The target is phosphoribosylaminoimidazole-succinocarboxamide synthase.

Target sequence: MKQKKLLYTGKAKSVYHTDEKGTLIVEFRDDITAFDGGKKDTLKNKGSYNAGVSAFFFSYLEKNGVKTHFLEMQDESRMAVRELSMIPLEVIVRNYAAGSIVRNYPFKEGTPLKPPVIVIDYKDDSRHDPMLNDELIVALKLATPAELKKIKAIALKINTLLSGLLAKQGITLVDFKLEFGRQGTTIYLGDEISMDSMRLWDKKTGESLDKDVYRFNKGDVMATYNRVAARITKPQKPAAAKKKAPVSKKTVKRTR

Starting binder: SQIEDFQRIFERRRRMVRRAREAYAAGTDNNLERRFKRVLRRKRRTIERAQRRFDAIGEGEDPELRETAQEVIVRLRLVVFAIEQELERVQAAR

Here is the predicted structure of the unmutated complex.
Amino acid sequence: MKQKKLLYTGKAKSVYHTDEKGTLIVEFRDDITAFDGGKKDTLKNKGSYNAGVSAFFFSYLEKNGVKTHFLEMQDESRMAVRELSMIPLEVIVRNYAAGSIVRNYPFKEGTPLKPPVIVIDYKDDSRHDPMLNDELIVALKLATPAELKKIKAIALKINTLLSGLLAKQGITLVDFKLEFGRQGTTIYLGDEISMDSMRLWDKKTGESLDKDVYRFNKGDVMATYNRVAARITKPQKPAAAKKKAPVSKKTVKRTR
Amino acid sequence: SQIEDFQRIFERRRRMVRRAREAYAAGTDNNLERRFKRVLRRKRRTIERAQRRFDAIGEGEDPELRETAQEVIVRLRLVVFAIEQELERVQAAR
């Protein structure tokens, strides 16, 4: 697969055509932004960490039955993906109250949200991504009621899978943003899943392990991203073996 | 450089995937699965060696060196995950 002409450039990613029909290359750049572009910097290797971590999470999700746009890594910061017709929705799943939901509604930060809350914003920078309800989504023809039901079901499945994975590493998944696209009638997860698109807290200390470190100058953001990537990618071989053994023995012994 | 090393790793992985797809389409038996397993074993040893060096650096002794060593470990682990995905695709295609 060969990278061709630039298709478009966003705040932190550039997207290119390829010589293979139905595929794109996404370059994860070192640019980081916050507050709708009001704060921006360039951080060495940020793109590589986000691309690699996104590929890791997409691979995990695909093994567990979630369709994603991920195809393969071209290098450490460039990802080959399925070309999707992107749905202009930011689908946010919240397990705990943090960020905008605390600023805009009378939640105390850290309040558990049970069941998880789904917030959907219109992806439109000129309008500052206003919140949508289901009726507005359908009236704007952004998704059908059936598609929206499917998107919400997929988002909750992703939340269960990622929360479980991260909890094994002592990390609380607080909230995260998802973007979806179509290929034919099939809905795929797109964009990225990284420390830029998630809010993560250390379960023991409550320390921020995500882009909030950058937003609020809480320390060295790249050192934080490095530590999170190290924890997420640590091998789990002994855990996989234990899972098989206990299940088999319990099943055999449970007659009567 | 580290960037050139990672680029070579990704190119080798792409070549392995292409060869596996070609061998599957041709119905030939293969050494490609054994080659993937061999590459995985070698990279895991490199990660173990880098991890031992990281563990030997005291947390306050050389923070830049510790951070660089952890960067190398994380990036190598991401390469191993990518190769494991390609191996699973080869196995599923058989």

All structures and binding effects here come from computation, not from measurement.

The first candidate changes the binder's E to T at position 71 and is predicted to be deleterious. E71, on the third helix, hydrogen-bonds to target N45, which the shorter, uncharged threonine may not reach. The candidate cannot be placed reliably on the target, and the starting binder remains the current lead.

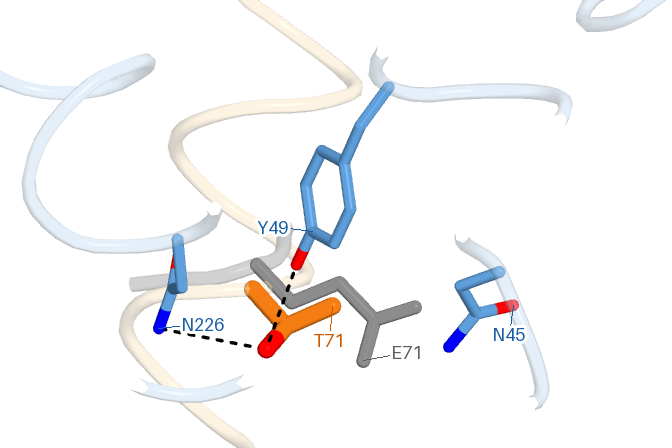
E to T at position 71, with the old side chain in gray, the new one in orange and target N45, Y49 and N226 in blue. Dashes in these pictures mark polar contacts in a single prediction; the text counts only contacts that most of the models share.

Combining E to L at position 67, Q to H at position 70 and L to G at position 78 is predicted to be harmful. In the current lead, E67 rests against target A223, Q70 against N226 and A230, and L78 against G52 and T233. Glycine removes a side chain and can loosen a helix, but the new binding geometry is uncertain and no single substitution can be blamed.

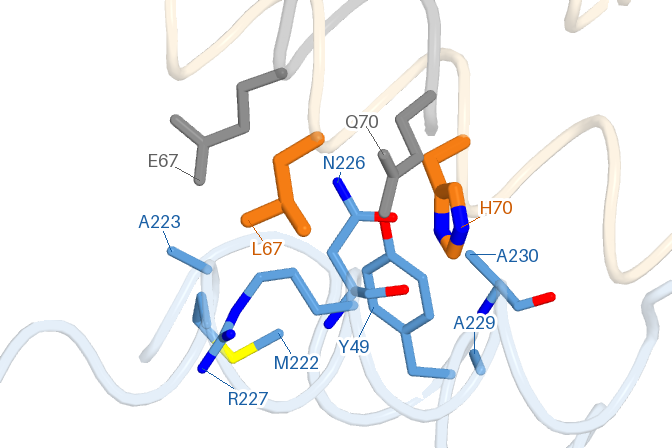
Q to H at position 70 and E to L at position 67, overlaid on the earlier pose near target A223, N226 and A230.

F to W at position 81 is predicted to be neutral. Tryptophan keeps the contact with target F56 but loses T233, while binder R75 gains a hydrogen bond to target N45. These changes may cancel out, and the current lead keeps F81.

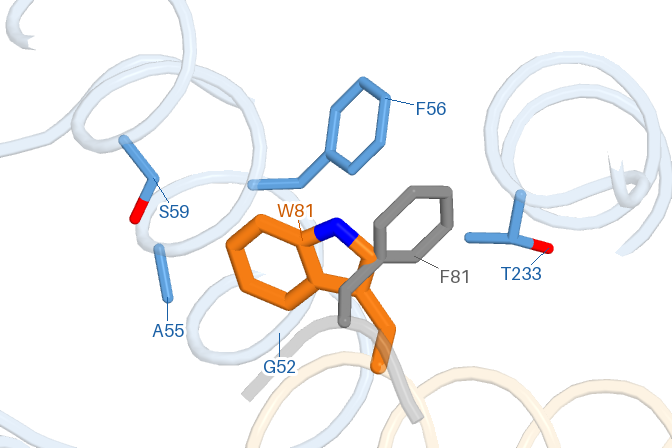
F to W at position 81, beside target F56 and T233.

With Q to I at position 7, E to I at position 71 and R to Y at position 77, the candidate is less likely to bind, by the model. Binder Q7 only grazes target E76, whereas E71 bonds to target N45 and R77 lies against target T233. Losing the latter two seems the likelier cause, though there is no dependable complex to confirm it.

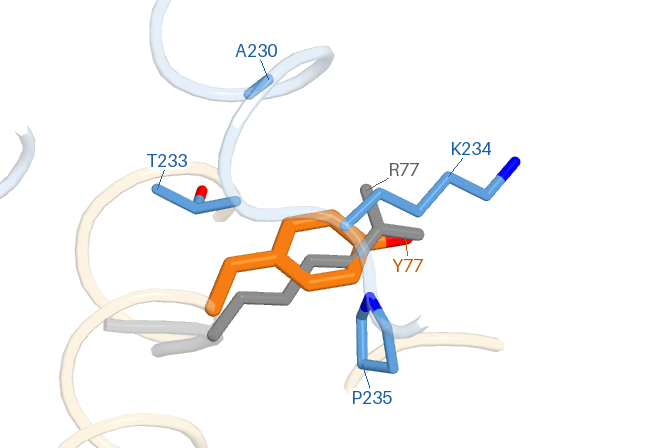
R to Y at position 77, near target A230, T233 and K234.

Changing E to L at position 88 is predicted to be harmless, with no gain. The salt bridge to target K63 disappears and leucine finds no stable partner, while binder R89 settles against target L71 and E72. The bridge therefore looks dispensable, but the current lead stands.

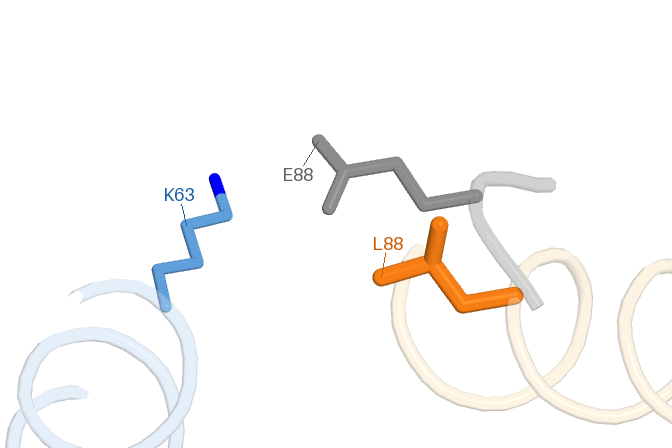
E to L at position 88, with target K63.

R to E at position 77 is predicted to be deleterious. Arginine lies against target T233, and with glutamate the binder has no well-defined placement. Arginine's length or positive charge may matter at the end of this target helix.

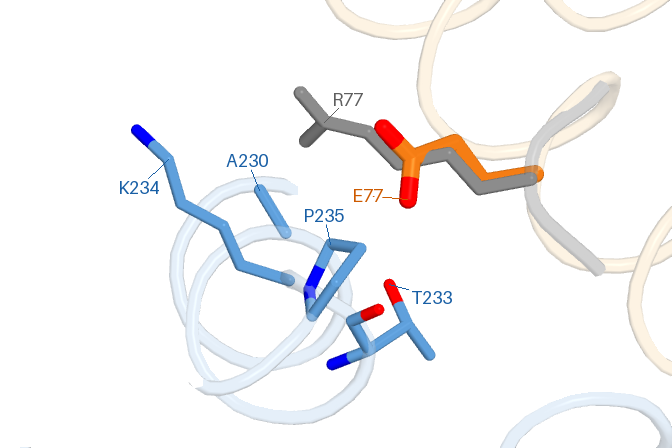
R to E at position 77, near target T233, K234 and P235.

L to F at position 78 is predicted to be highly beneficial. Leucine touches target G52 and T233, whereas phenylalanine meets Y49, G52 and V53. Glycine has no side chain, so G52 probably leaves a hollow in the target helix that a broad ring fills well. Binder R77 also gains hydrogen bonds to target T233 and the A230 backbone, and binder Q85 shifts from target S59 to F70. This candidate becomes the current lead.

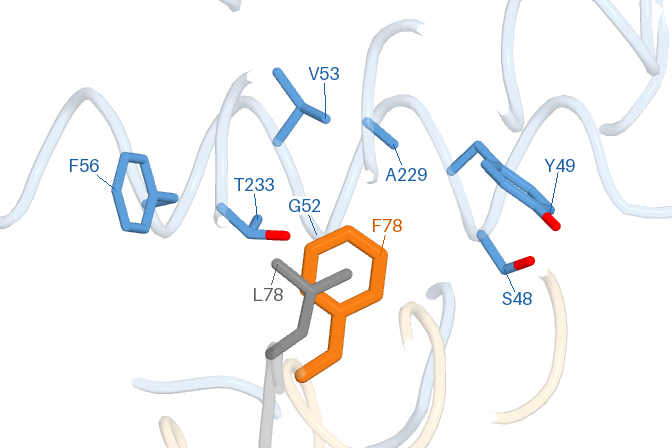
L to F at position 78, facing target Y49, G52 and V53.

F to V at position 81 makes binding more likely, by the model. Valine retains target F56 and adds A55. Binder A82 reaches target M73, and Q85 takes over from R89 in bonding to the target's L71 backbone, although binder F10 and Q70 lose packing against target M73 and N226, respectively. A smaller residue one turn from F78 may let the helix sit closer. The substitution is carried forward.

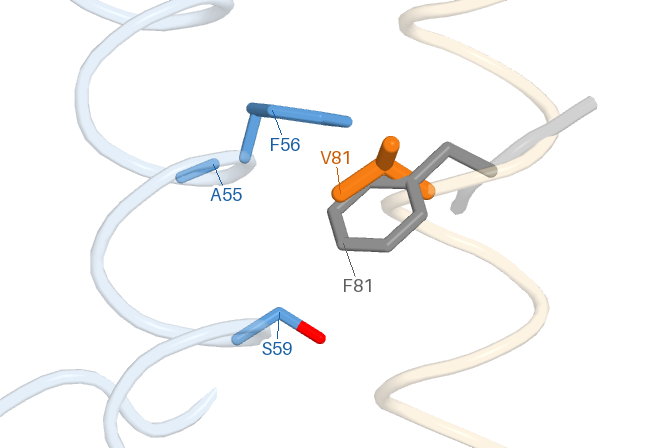
F to V at position 81, beside target A55, F56 and S59.

For Q to K at position 85, the predicted effect is neutral. Lysine forms a salt bridge with target E62, lies along F70 and L71, and moves the backbone hydrogen bond from L71 to F70. Binder R89 loses its packing against target L71, which may offset the gain. The current lead is unchanged.

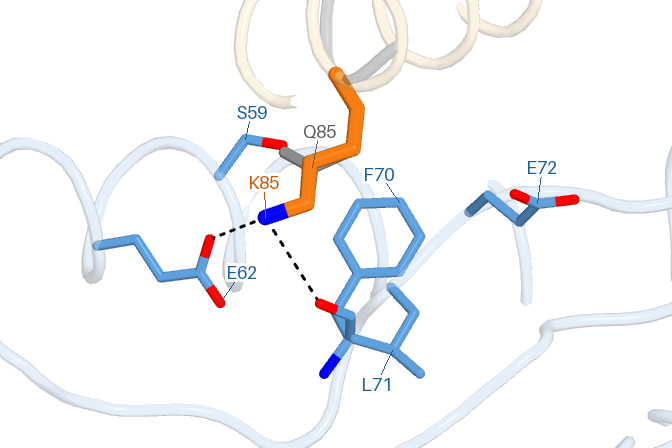
Q to K at position 85, among target E62, F70 and L71.

V to F at position 79 is predicted to be harmful. Neither residue holds a lasting contact with the target, and binder R89 regains its bond to the target's L71 backbone, so the contacts do not explain the result.

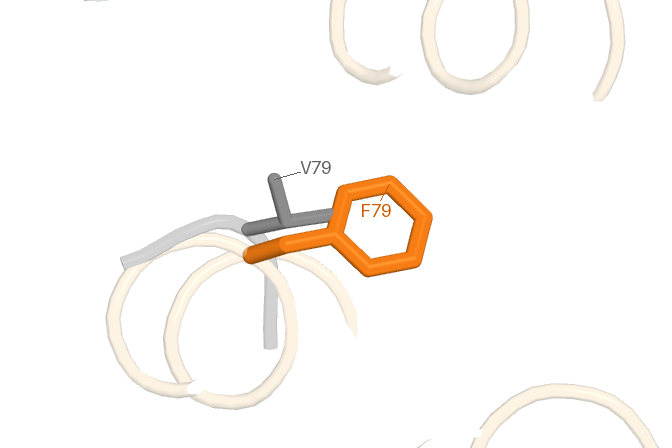
V to F at position 79, with no target residue close enough to draw.

The candidate with R to A at position 77 is less likely to bind, by the model. Arginine bonds to target T233 and the A230 backbone and leans on K234, while alanine only brushes T233. Binder V81 and A82 lose target A55 and M73, and binder R89 loses its salt bridge to target E72. Despite some new contacts elsewhere, this suggests that R77 steadies the helix against the target.

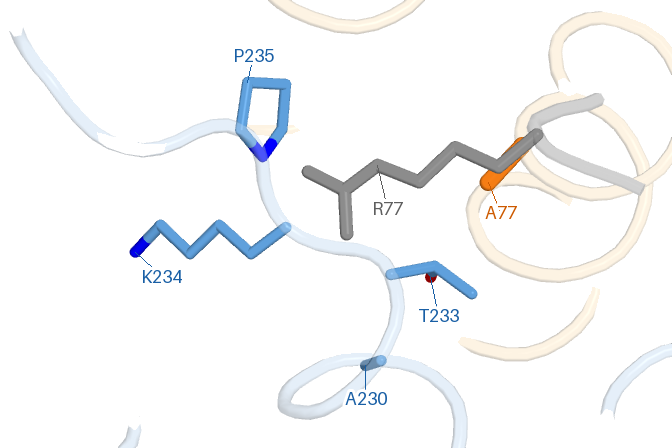
R to A at position 77, near target A230, T233 and K234.

F to N at position 78 is predicted to be severely deleterious. The ring covering target Y49, G52 and V53 is gone, and no reliable bound arrangement emerges. A small polar amide is probably a poor match for this largely nonpolar patch.

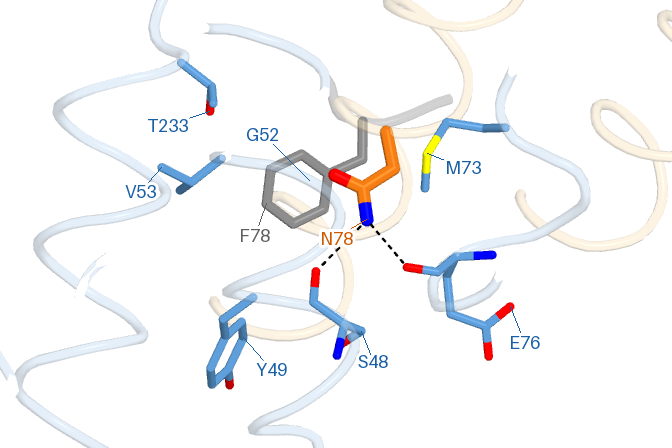
F to N at position 78, facing target Y49, G52 and V53.

E to Q at position 71 is predicted to be harmful. In the current lead, glutamate only skims target N45, Y49 and N226, and glutamine still skims the last two. Binder V81 loses target A55, while binder Q70 regains target N226. These shifts explain little, but since the two side chains are so alike in shape, the negative charge may be what counts.

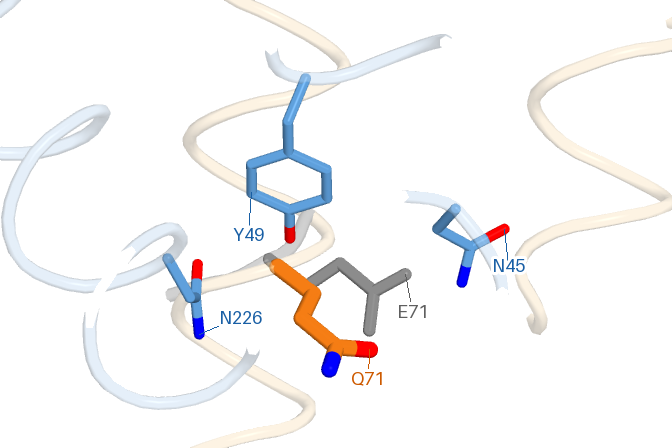
E to Q at position 71, with target N45, Y49 and N226.

Together, F to Y at position 10, Q to K at position 85 and E to R at position 88 are predicted to be neutral. Y10, on the binder's first helix, keeps target E76 but loses D75. K85 and R88 both form salt bridges with target E62, and R88 also bonds to target S59. However, R88 sits near the like charge of target K63, which may cancel the benefit. The candidate is set aside.

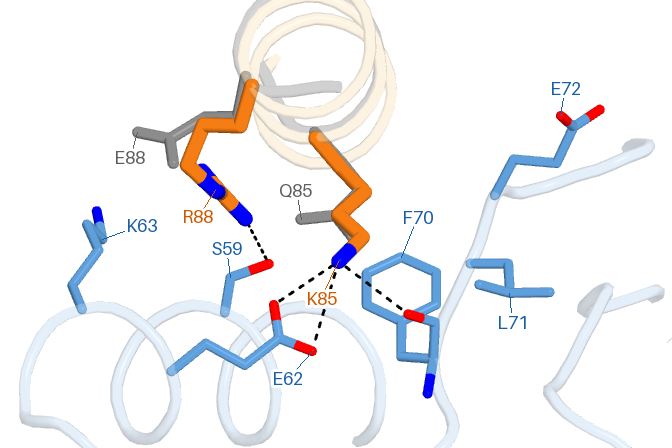
Q to K at position 85 and E to R at position 88, near target S59, E62, K63 and F70.

Substituting F to N at position 6 makes binding less likely, by the model. Phenylalanine hardly reaches target E76, whereas asparagine hydrogen-bonds to it. Yet binder V81, A82 and R89 lose packing against target A55, M73 and L71, respectively. F6 may support the binder's own helical bundle, a role the added hydrogen bond would not replace.

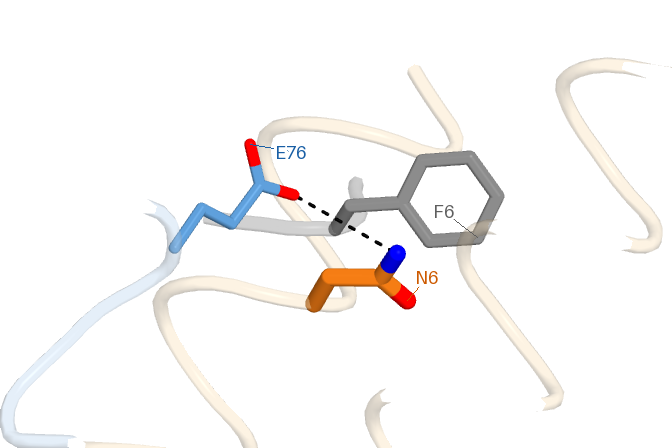
F to N at position 6, next to target E76.

A candidate carrying V to F at position 79, Q to K at position 85 and E to L at position 86 is predicted to be helpful. F79 now rests on target E76, and K85 pairs with target E62 while lying along F70 and L71. L86 sits against target E72, where glutamate had placed a like charge, and binder R21 gains target Q74. Alone, F79 is predicted to be harmful and K85 neutral, so relief of repulsion at position 86 is a plausible cause. L86 is never tested alone, however, and the substitutions may depend on one another. All three enter the current lead.

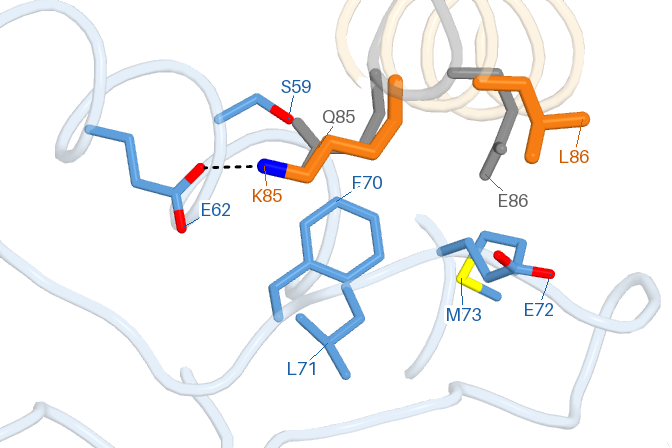
Q to K at position 85 and E to L at position 86, among target E62, F70, L71 and E72.

That candidate is the best overall and, by the model, far more likely to bind than the starting binder. It carries F78, F79, V81, K85 and L86.

Final binder: SQIEDFQRIFERRRRMVRRAREAYAAGTDNNLERRFKRVLRRKRRTIERAQRRFDAIGEGEDPELRETAQEVIVRLRFFVVAIEKLLERVQAAR

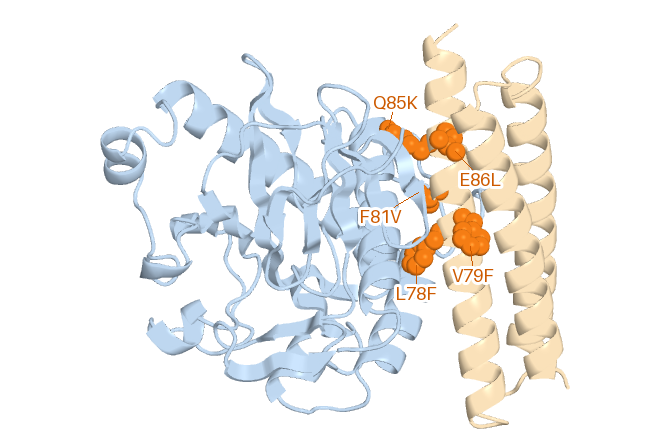
The whole final complex, with the target in pale blue, the binder in pale orange and side chains that differ from the start as orange spheres.

The predictions favor an interface carried by the binder's third helix, with a nonpolar center. Position 78 matters most, preferring an aromatic ring over target Y49, G52 and V53. It is flanked by V74, against target Y49, A229 and A230, and by a compact valine at position 81, against target A55 and F56. Around this center, the predictions favor arginine at position 77 to reach target A230 and T233, glutamate at position 71 and phenylalanine at position 6. Toward the target's acidic E62, E72 and E76, they favor binder K85, L86 and F79 as a set, while position 88 tolerates varied side chains.

The substitutions to avoid, by the model, are a small or polar residue at position 78, replacements of R77 or E71, asparagine at position 6, and phenylalanine at position 79 on its own. Extra salt bridges at the edge of the interface bring no predicted gain by themselves.